# Fitting a Nanobody to a Bacterial Carrier Domain

The surface this nanobody covers is largely helical, with exposed methionine, valine and leucine side chains, a pair of glutamates and an adjoining loop bearing phenylalanines. It belongs to a carrier domain-containing protein from Gammaproteobacteria.

Target sequence: MDSVDAVRDFIKSLLELKGESSDVSDTEPLLPAGLIDSMDVVQTVLFLEENFGVDFSVRPFTPDDFESIESISRLASLEQWRI

Starting nanobody: QVQLVESGGGPVEAGGSLRLSCAASGRTFGQRLMAWFRQAPGKEREFLSVLYVKVGLTSIADSVKGRFTMSRDPAKITVYLQMNGLKPEDTAVYYCAATNAAVLYRLLFAGDMDDWGQGTQVTVSS

The predicted pose of the binder on its target:
């Protein structure tokens, strides 16, 4: 499963657990629109580290990285062999 | 296994401040979530804050946002809860907790935690 597909599935499941619509596009604003919050960011960071081996102690991130599924998917690239 | 020891509780007057500490020891600490909960008399344990220890990323409950801050000492296996503007309703036993889970429920419940400290009493007088 590529990183975009995995991130999309993860984000959609977070929204469903919150009782929100999971009908979101890959470019739809998430953190800026308040669809995800700081707890969701913590869970997303953990998801990326566990499933893609990203080490956020050495790879910095900003709130902009959590703008959309597409943005989050770019964080998932450990070897940057996609996109 | 993670061993957690809270300290810093005690009596305090309304409007005052306290800083709680939680020293953690044991295996796999570097990737663990640590959290603060409290339990007032006759109530369920209430989630207050969580910290991803590896990077210091935090989230704090709306009920205490603006008054309580969670932090860590990156040189030690220690997390803190800074409590400002204390009110009598903040009177409770405060617990440090930890989990090694990679994915959490959207709402953190006490049942999600693997390890607990013994708690420290905070008593806020009016």
């Amino acid at each position: 499963m590529d990183s975009v597909d995995a991130v999309r599935d993860f984000i959609k499941s977070l929204l469903e657990l919150k009782g929100e619509s999971s009908d979101v596009s890959d470019t739809e604003p998430l953190l800026p629109a308040g669809l995800i919050d700081s707890m969701d960011v913590v869970q997303t960071v953990l998801f990326l580290e566990e499933n893609f081996g990203v080490d956020f102690s050495v790879r910095p991130f900003t709130p902009d990285d959590f703008e959309s599924i597409e943005s989050i998917s770019r964080l998932a690239s450990l070897e940057q062999w996609r996109i | 296994q993670v061993q957690l020891v809270e300290s810093g509780g005690g009596p305090v007057e309304a409007g005052g401040s306290l800083r709680l500490s939680c020293a953690a020891s044991g295996r796999t600490f570097g990737q663990r979530l640590m959290a603060w909960f409290r339990q007032a008399p006759g109530k369920e344990r209430e989630f207050l804050s969580v910290l991803y220890v590896k990077v210091g990323l935090t989230s704090i409950a709306d009920s205490v946002k603006g008054r309580f801050t969670m932090s860590r000492d990156p040189a030690k296996i220690t997390v803190y809860l800074q409590m400002n503007g204390l009110k009598p309703e903040d009177t409770a036993v405060y617990y440090c907790a930890a989990t090694n889970a990679a994915v959490l429920y959207r709402l953190l419940f006490a049942g999600d935690m693997d390890d607990w400290g013994q708690g420290t009493q905070v008593t806020v007088s009016s």

Residues are numbered sequentially along each chain, without an antibody scheme. All structures here are computed, so every effect on binding is a prediction rather than a measurement.

## Step 1: Y105F

Problem: The binder's Tyr105, in CDR3, hydrogen-bonds through its backbone to the target's Gln43. Does its hydroxyl matter?

Solution: Predicted binding is unchanged, and the starting design stays. Phe105 only grazes Gln43, and binder Ala102 leaves target Glu50. The hydroxyl appears dispensable here.

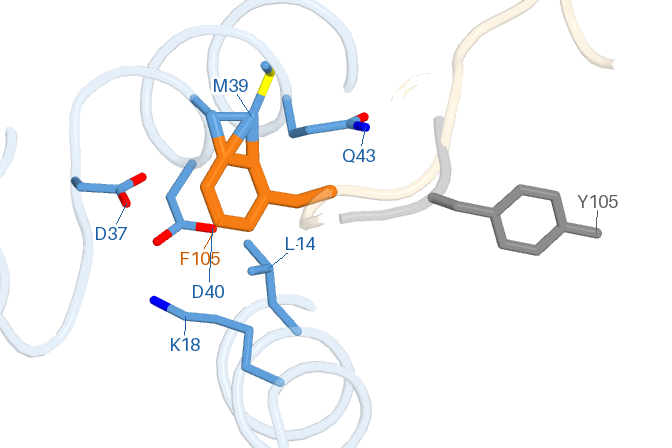
Y105F, with the old side chain gray, the new one orange and target residues, including Met39 and Gln43, blue. These views use one predicted model apiece and draw its polar contacts as dashes; only those that persist from model to model count as bonds in the text.

## Step 2: R106Y

Problem: Arg106 in CDR3 forms a salt bridge with target Asp37 but lies against the similarly charged Lys18. What does an uncharged tyrosine do?

Solution: The mutation is predicted to be tolerated, but is not kept. Tyr106 brushes target Leu17 and Gln43, while binder Lys54 stops packing against target Glu49. Losing both an attraction and a repulsion may even out.

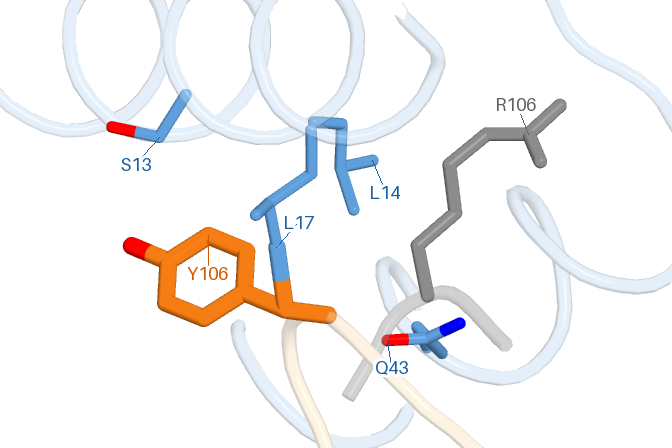
R106Y near target Leu17 and Gln43, with the old binder laid onto the new pose.

## Step 3: L33Q

Problem: Leu33 in CDR1 rests against the target's Leu46. Can glutamine take its place?

Solution: Predicted binding is reduced, so leucine stays. No reliable pose emerges, but a polar amide is probably a poor partner for a hydrophobic leucine.

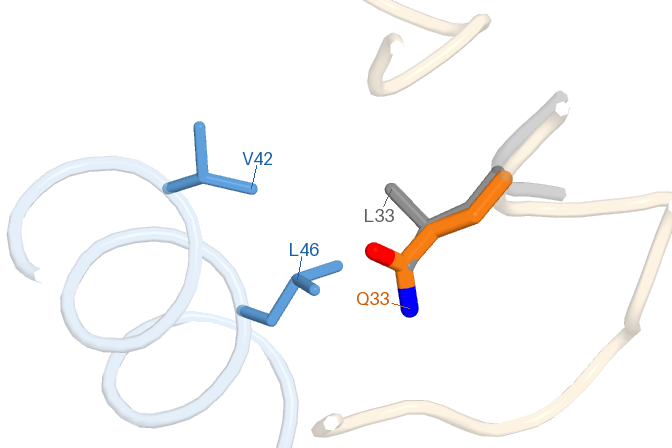
L33Q beside target Val42 and Leu46.

## Step 4: S59Q

Problem: Ser59 in CDR2 hydrogen-bonds to target Ser38 and nestles against it and Met39. What happens with a longer polar side chain?

Solution: The variant ranks far lower and is dropped. Its placement is too uncertain to read contacts from; glutamine may be too long for the space serine fills.

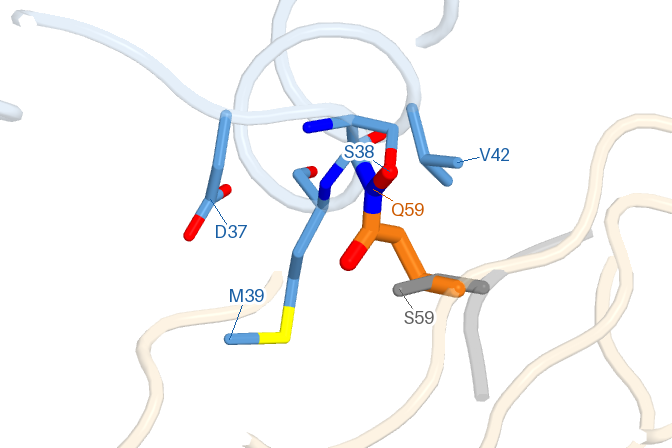
S59Q beside target Ser38 and Met39.

## Step 5: Y52H

Problem: Tyr52 in CDR2 covers target Val45, Leu46 and Glu49, hydrogen-bonding to the glutamate. How does histidine compare?

Solution: Y52H is predicted to improve binding and joins the best design so far. His52 keeps only the packing and hydrogen bond with Glu49, while binder Lys54 loses its packing and salt bridge there. These losses do not explain the gain, though a smaller ring may meet the glutamate more comfortably.

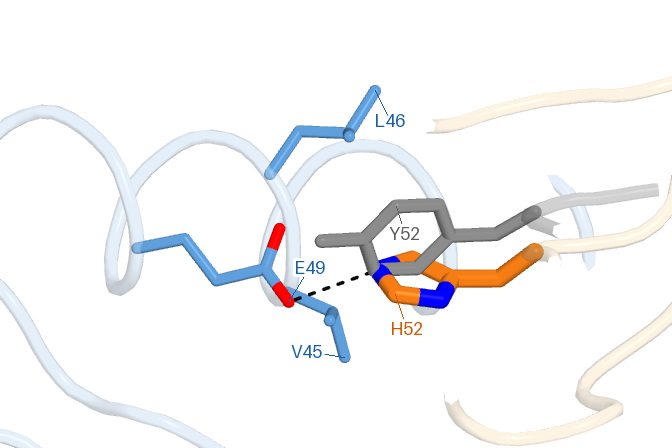
Y52H beside target Val45, Leu46 and Glu49.

## Step 6: S59Y

Problem: The binder's Ser59 now touches and hydrogen-bonds to both target Ser38 and the backbone of Met39. What if its hydroxyl sits on an aromatic ring?

Solution: This is predicted to impair binding, and serine stays. Tyr59 touches both residues but makes neither hydrogen bond. Together with S59Q, this suggests that the site needs a polar group on a short side chain.

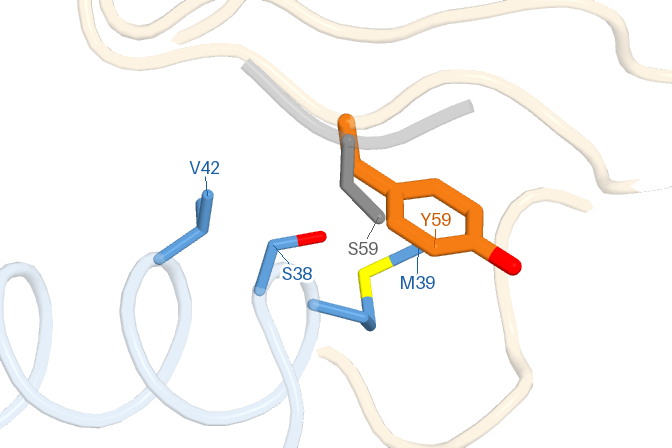
S59Y beside target Ser38, Met39 and Val42.

## Step 7: V55S

Problem: Val55 in CDR2 leans on the target's Phe56 and Phe61. What follows from putting a small, polar serine there?

Solution: Predicted binding is greatly improved, and the best design so far now carries Y52H and V55S. Ser55 still touches both rings. Binder Arg32 gains a salt bridge to target Glu49, and binder His52 reaches target Val45 and Phe56. Meanwhile, binder Leu57 leaves target Val41 and Val42, and binder Leu108 leaves target Met39. The smaller residue plausibly lets neighboring loops settle into a better fit.

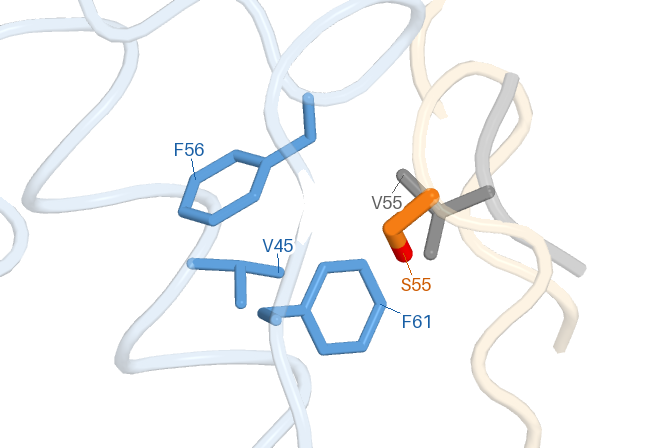
V55S beside target Val45, Phe56 and Phe61.

## Step 8: F109L

Problem: Phe109 in CDR3 has no lasting contact with the target. Does exchanging it for leucine register?

Solution: The two designs rank about equally, so phenylalanine stays. Leu109 also makes no consistent contact, which probably explains the indifference.

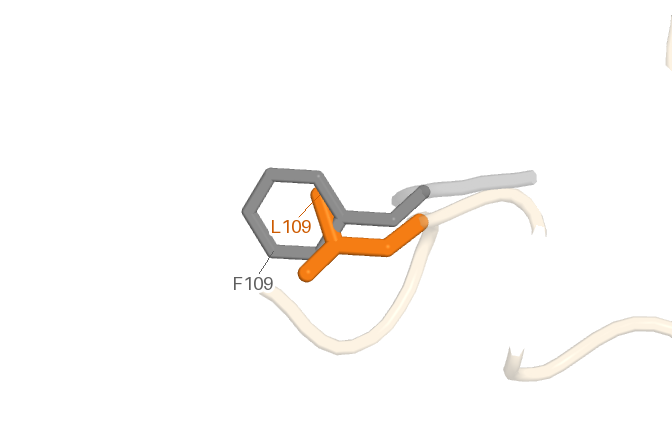
F109L, with no target residue close enough to draw.

## Step 9: L57E

Problem: Leu57 in CDR2 lies against target Phe61. How does glutamate fare there?

Solution: It is predicted to be severely damaging and is discarded. The variant has no dependable pose. A likely cause is the cost of placing a negative charge against a hydrophobic patch on an already acidic target.

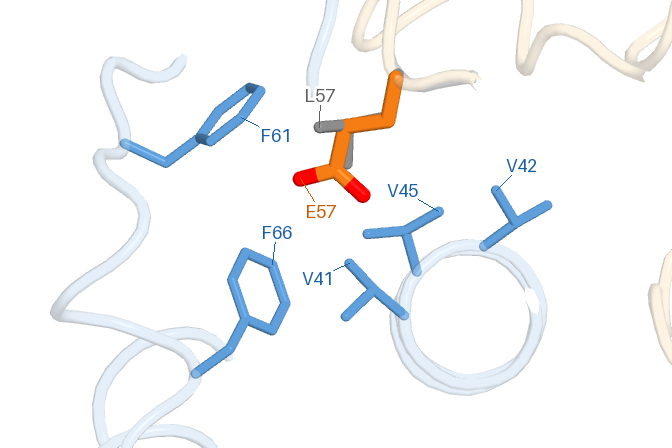
L57E laid onto the earlier design's pose, near target Val41, Val42, Val45 and Phe61.

## Step 10: A102S

Problem: Ala102 in CDR3 touches target Glu50. What does adding a hydroxyl change?

Solution: Predicted binding is unchanged, and alanine remains. Ser102 hydrogen-bonds to Glu50, and binder Leu108 returns to target Met39. The new bond may merely replace bonds that both groups would otherwise make with water.

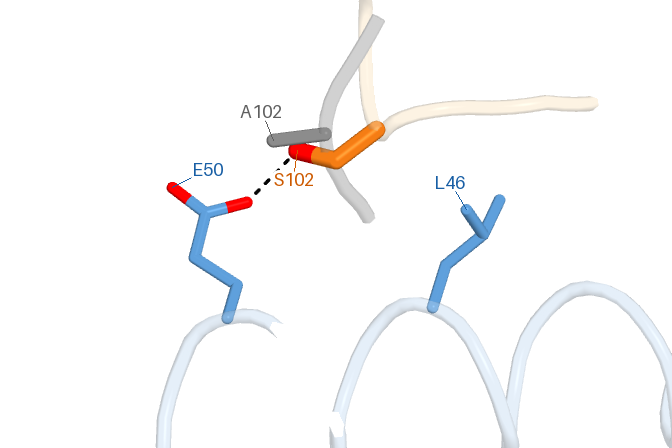
A102S beside target Leu46 and Glu50.

## Step 11: R32I

Problem: Arg32 in CDR1 lies along target Leu46 and forms salt bridges with Glu49 and Glu50. How does a hydrophobic isoleucine compare?

Solution: It is far inferior by the score, so arginine stays. Ile32 only skims Leu46 and Glu49. Binder Val103 and Tyr105 gain backbone hydrogen bonds to target Gln43, while binder Lys54 and Ala102 lose their packing against target Phe56 and Glu50, respectively. The missing salt bridges probably dominate.

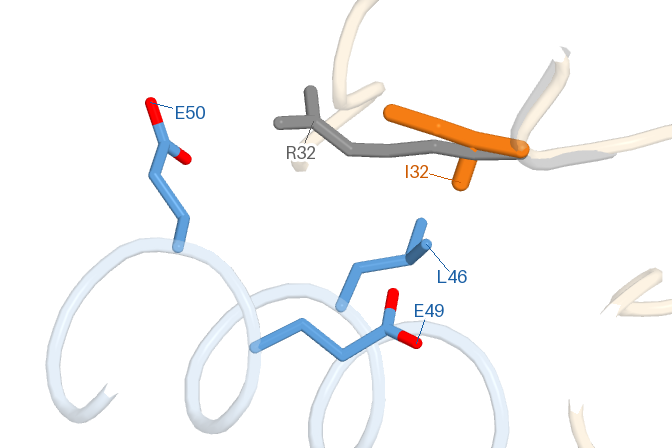
R32I beside target Leu46, Glu49 and Glu50.

## Step 12: Y105L

Problem: In the best design so far, the binder's Tyr105 sits against target Phe10 and Ser13. Can leucine do that job?

Solution: Predicted binding is sharply reduced, and tyrosine is retained. The pose changes, with Leu105 meeting target Val45 and Phe61 instead. Binder Arg32 and Lys54 lose their salt bridges to target Glu49 and Asp55, and binder His52 leaves target Phe56. Since phenylalanine is tolerated, albeit in the starting design, the aromatic ring may be what counts.

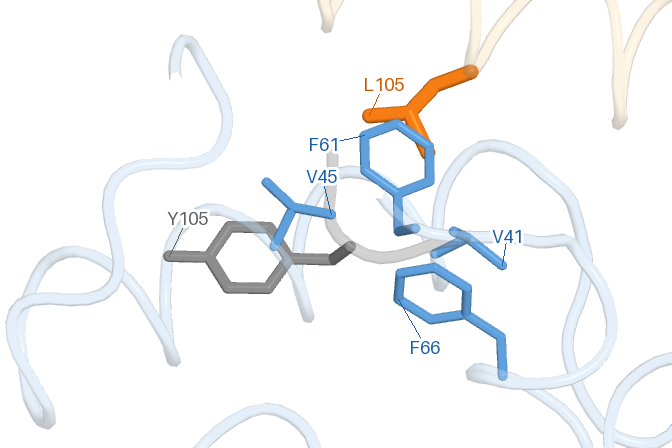
Y105L near target Val45 and Phe61, with the old binder laid onto the new pose.

## Step 13: L108N

Problem: Leu108 in CDR3 now lacks a consistent target partner. What happens if it becomes a polar asparagine?

Solution: The mutation is predicted to be tolerated, though it is not carried forward. Asn108 finds no regular partner either, suggesting that this position contributes little.

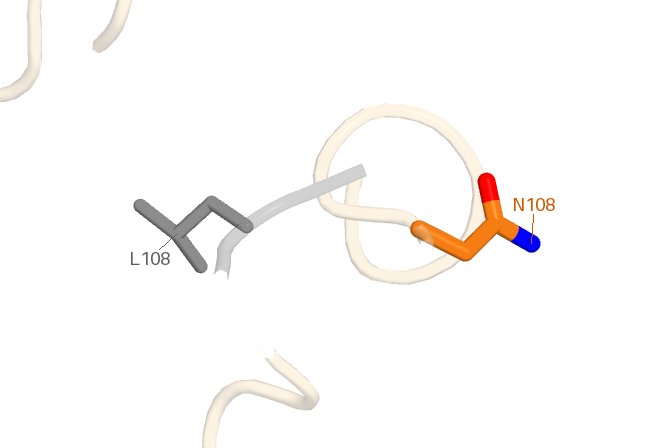
L108N, with the old binder laid onto the new pose and no target residue near enough to draw.

## Step 14: L104Y

Problem: Leu104 in CDR3 makes only glancing contact with target Gln43. What does a larger, aromatic side chain bring?

Solution: The variant ranks about level, and leucine stays. Tyr104 packs against the target's Phe10, Leu46 and Phe47. The contacts do not explain why this added packing earns nothing.

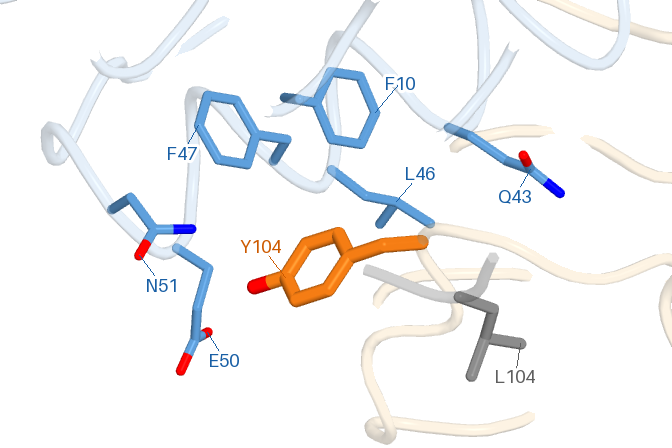
L104Y beside target Phe10, Gln43, Leu46 and Phe47.

## Step 15: R32T

Problem: The binder's Arg32 still rests on target Leu46 and pairs with Glu49 and Glu50. Can a small, polar threonine stand in?

Solution: R32T is predicted to impair binding strongly and is rejected. The binder moves, and Thr32 scarcely reaches Leu46 and Glu49. With both isoleucine and threonine faring badly, arginine's charge and reach seem to be what matters.

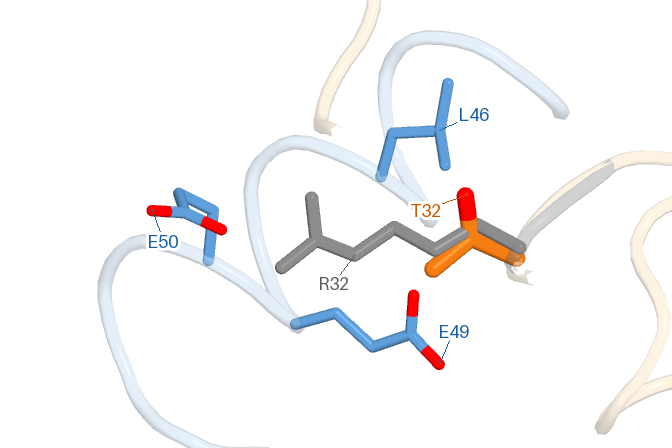
R32T beside target Leu46, Glu49 and Glu50.

## Step 16: R106G

Problem: The binder's Arg106 now hydrogen-bonds through its backbone to target Gln43. What if its side chain is removed altogether?

Solution: Predicted binding is unchanged, and arginine remains. Gly106 lightly touches target Met39 and Gln43, without that bond. As with R106Y, the arginine side chain appears to add little overall.

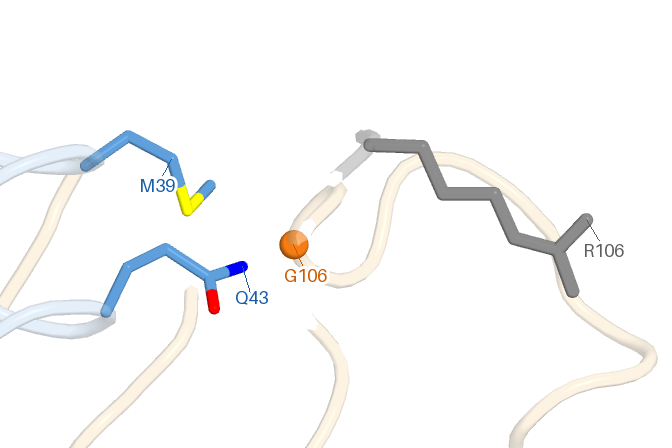
R106G near target Met39 and Gln43, with the old binder laid onto the new pose.

## What the target asks of a binder

The best design overall carries Y52H and V55S. It ranks far higher than the starting nanobody, and its interface is predicted with confidence.

Final sequence: QVQLVESGGGPVEAGGSLRLSCAASGRTFGQRLMAWFRQAPGKEREFLSVLHVKSGLTSIADSVKGRFTMSRDPAKITVYLQMNGLKPEDTAVYYCAATNAAVLYRLLFAGDMDDWGQGTQVTVSS

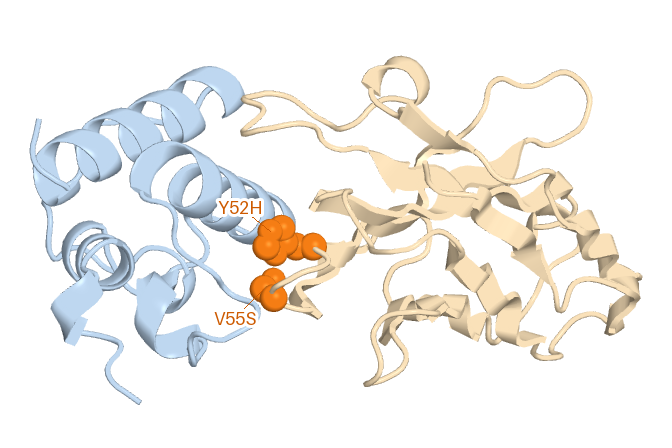
The whole final complex, with the target pale blue, the binder pale orange and the side chains changed by Y52H and V55S as orange spheres.

The predictions favor a long, positive side chain at binder position 32, facing target Glu49 and Glu50. In CDR2, they prefer histidine to tyrosine at 52, serine to valine at 55, and a small hydrogen-bonding serine at 59, beside target Ser38 and Met39.

They also favor hydrophobic leucines at binder positions 33 and 57, against target Leu46 and Phe61, and an aromatic ring at 105, near target Phe10. Binder Phe47 and Val50 cover target Met39, and binder Lys54 pairs with target Asp55, although no step tests these three.

The mutations tried at binder positions 102, 104, 106, 108 and 109 leave predicted binding about the same, even when they add contacts. The changes to avoid, by these predictions, are a shorter neutral residue at 32, a polar or acidic replacement for the leucines at 33 and 57, extra bulk at 59 and loss of the ring at 105.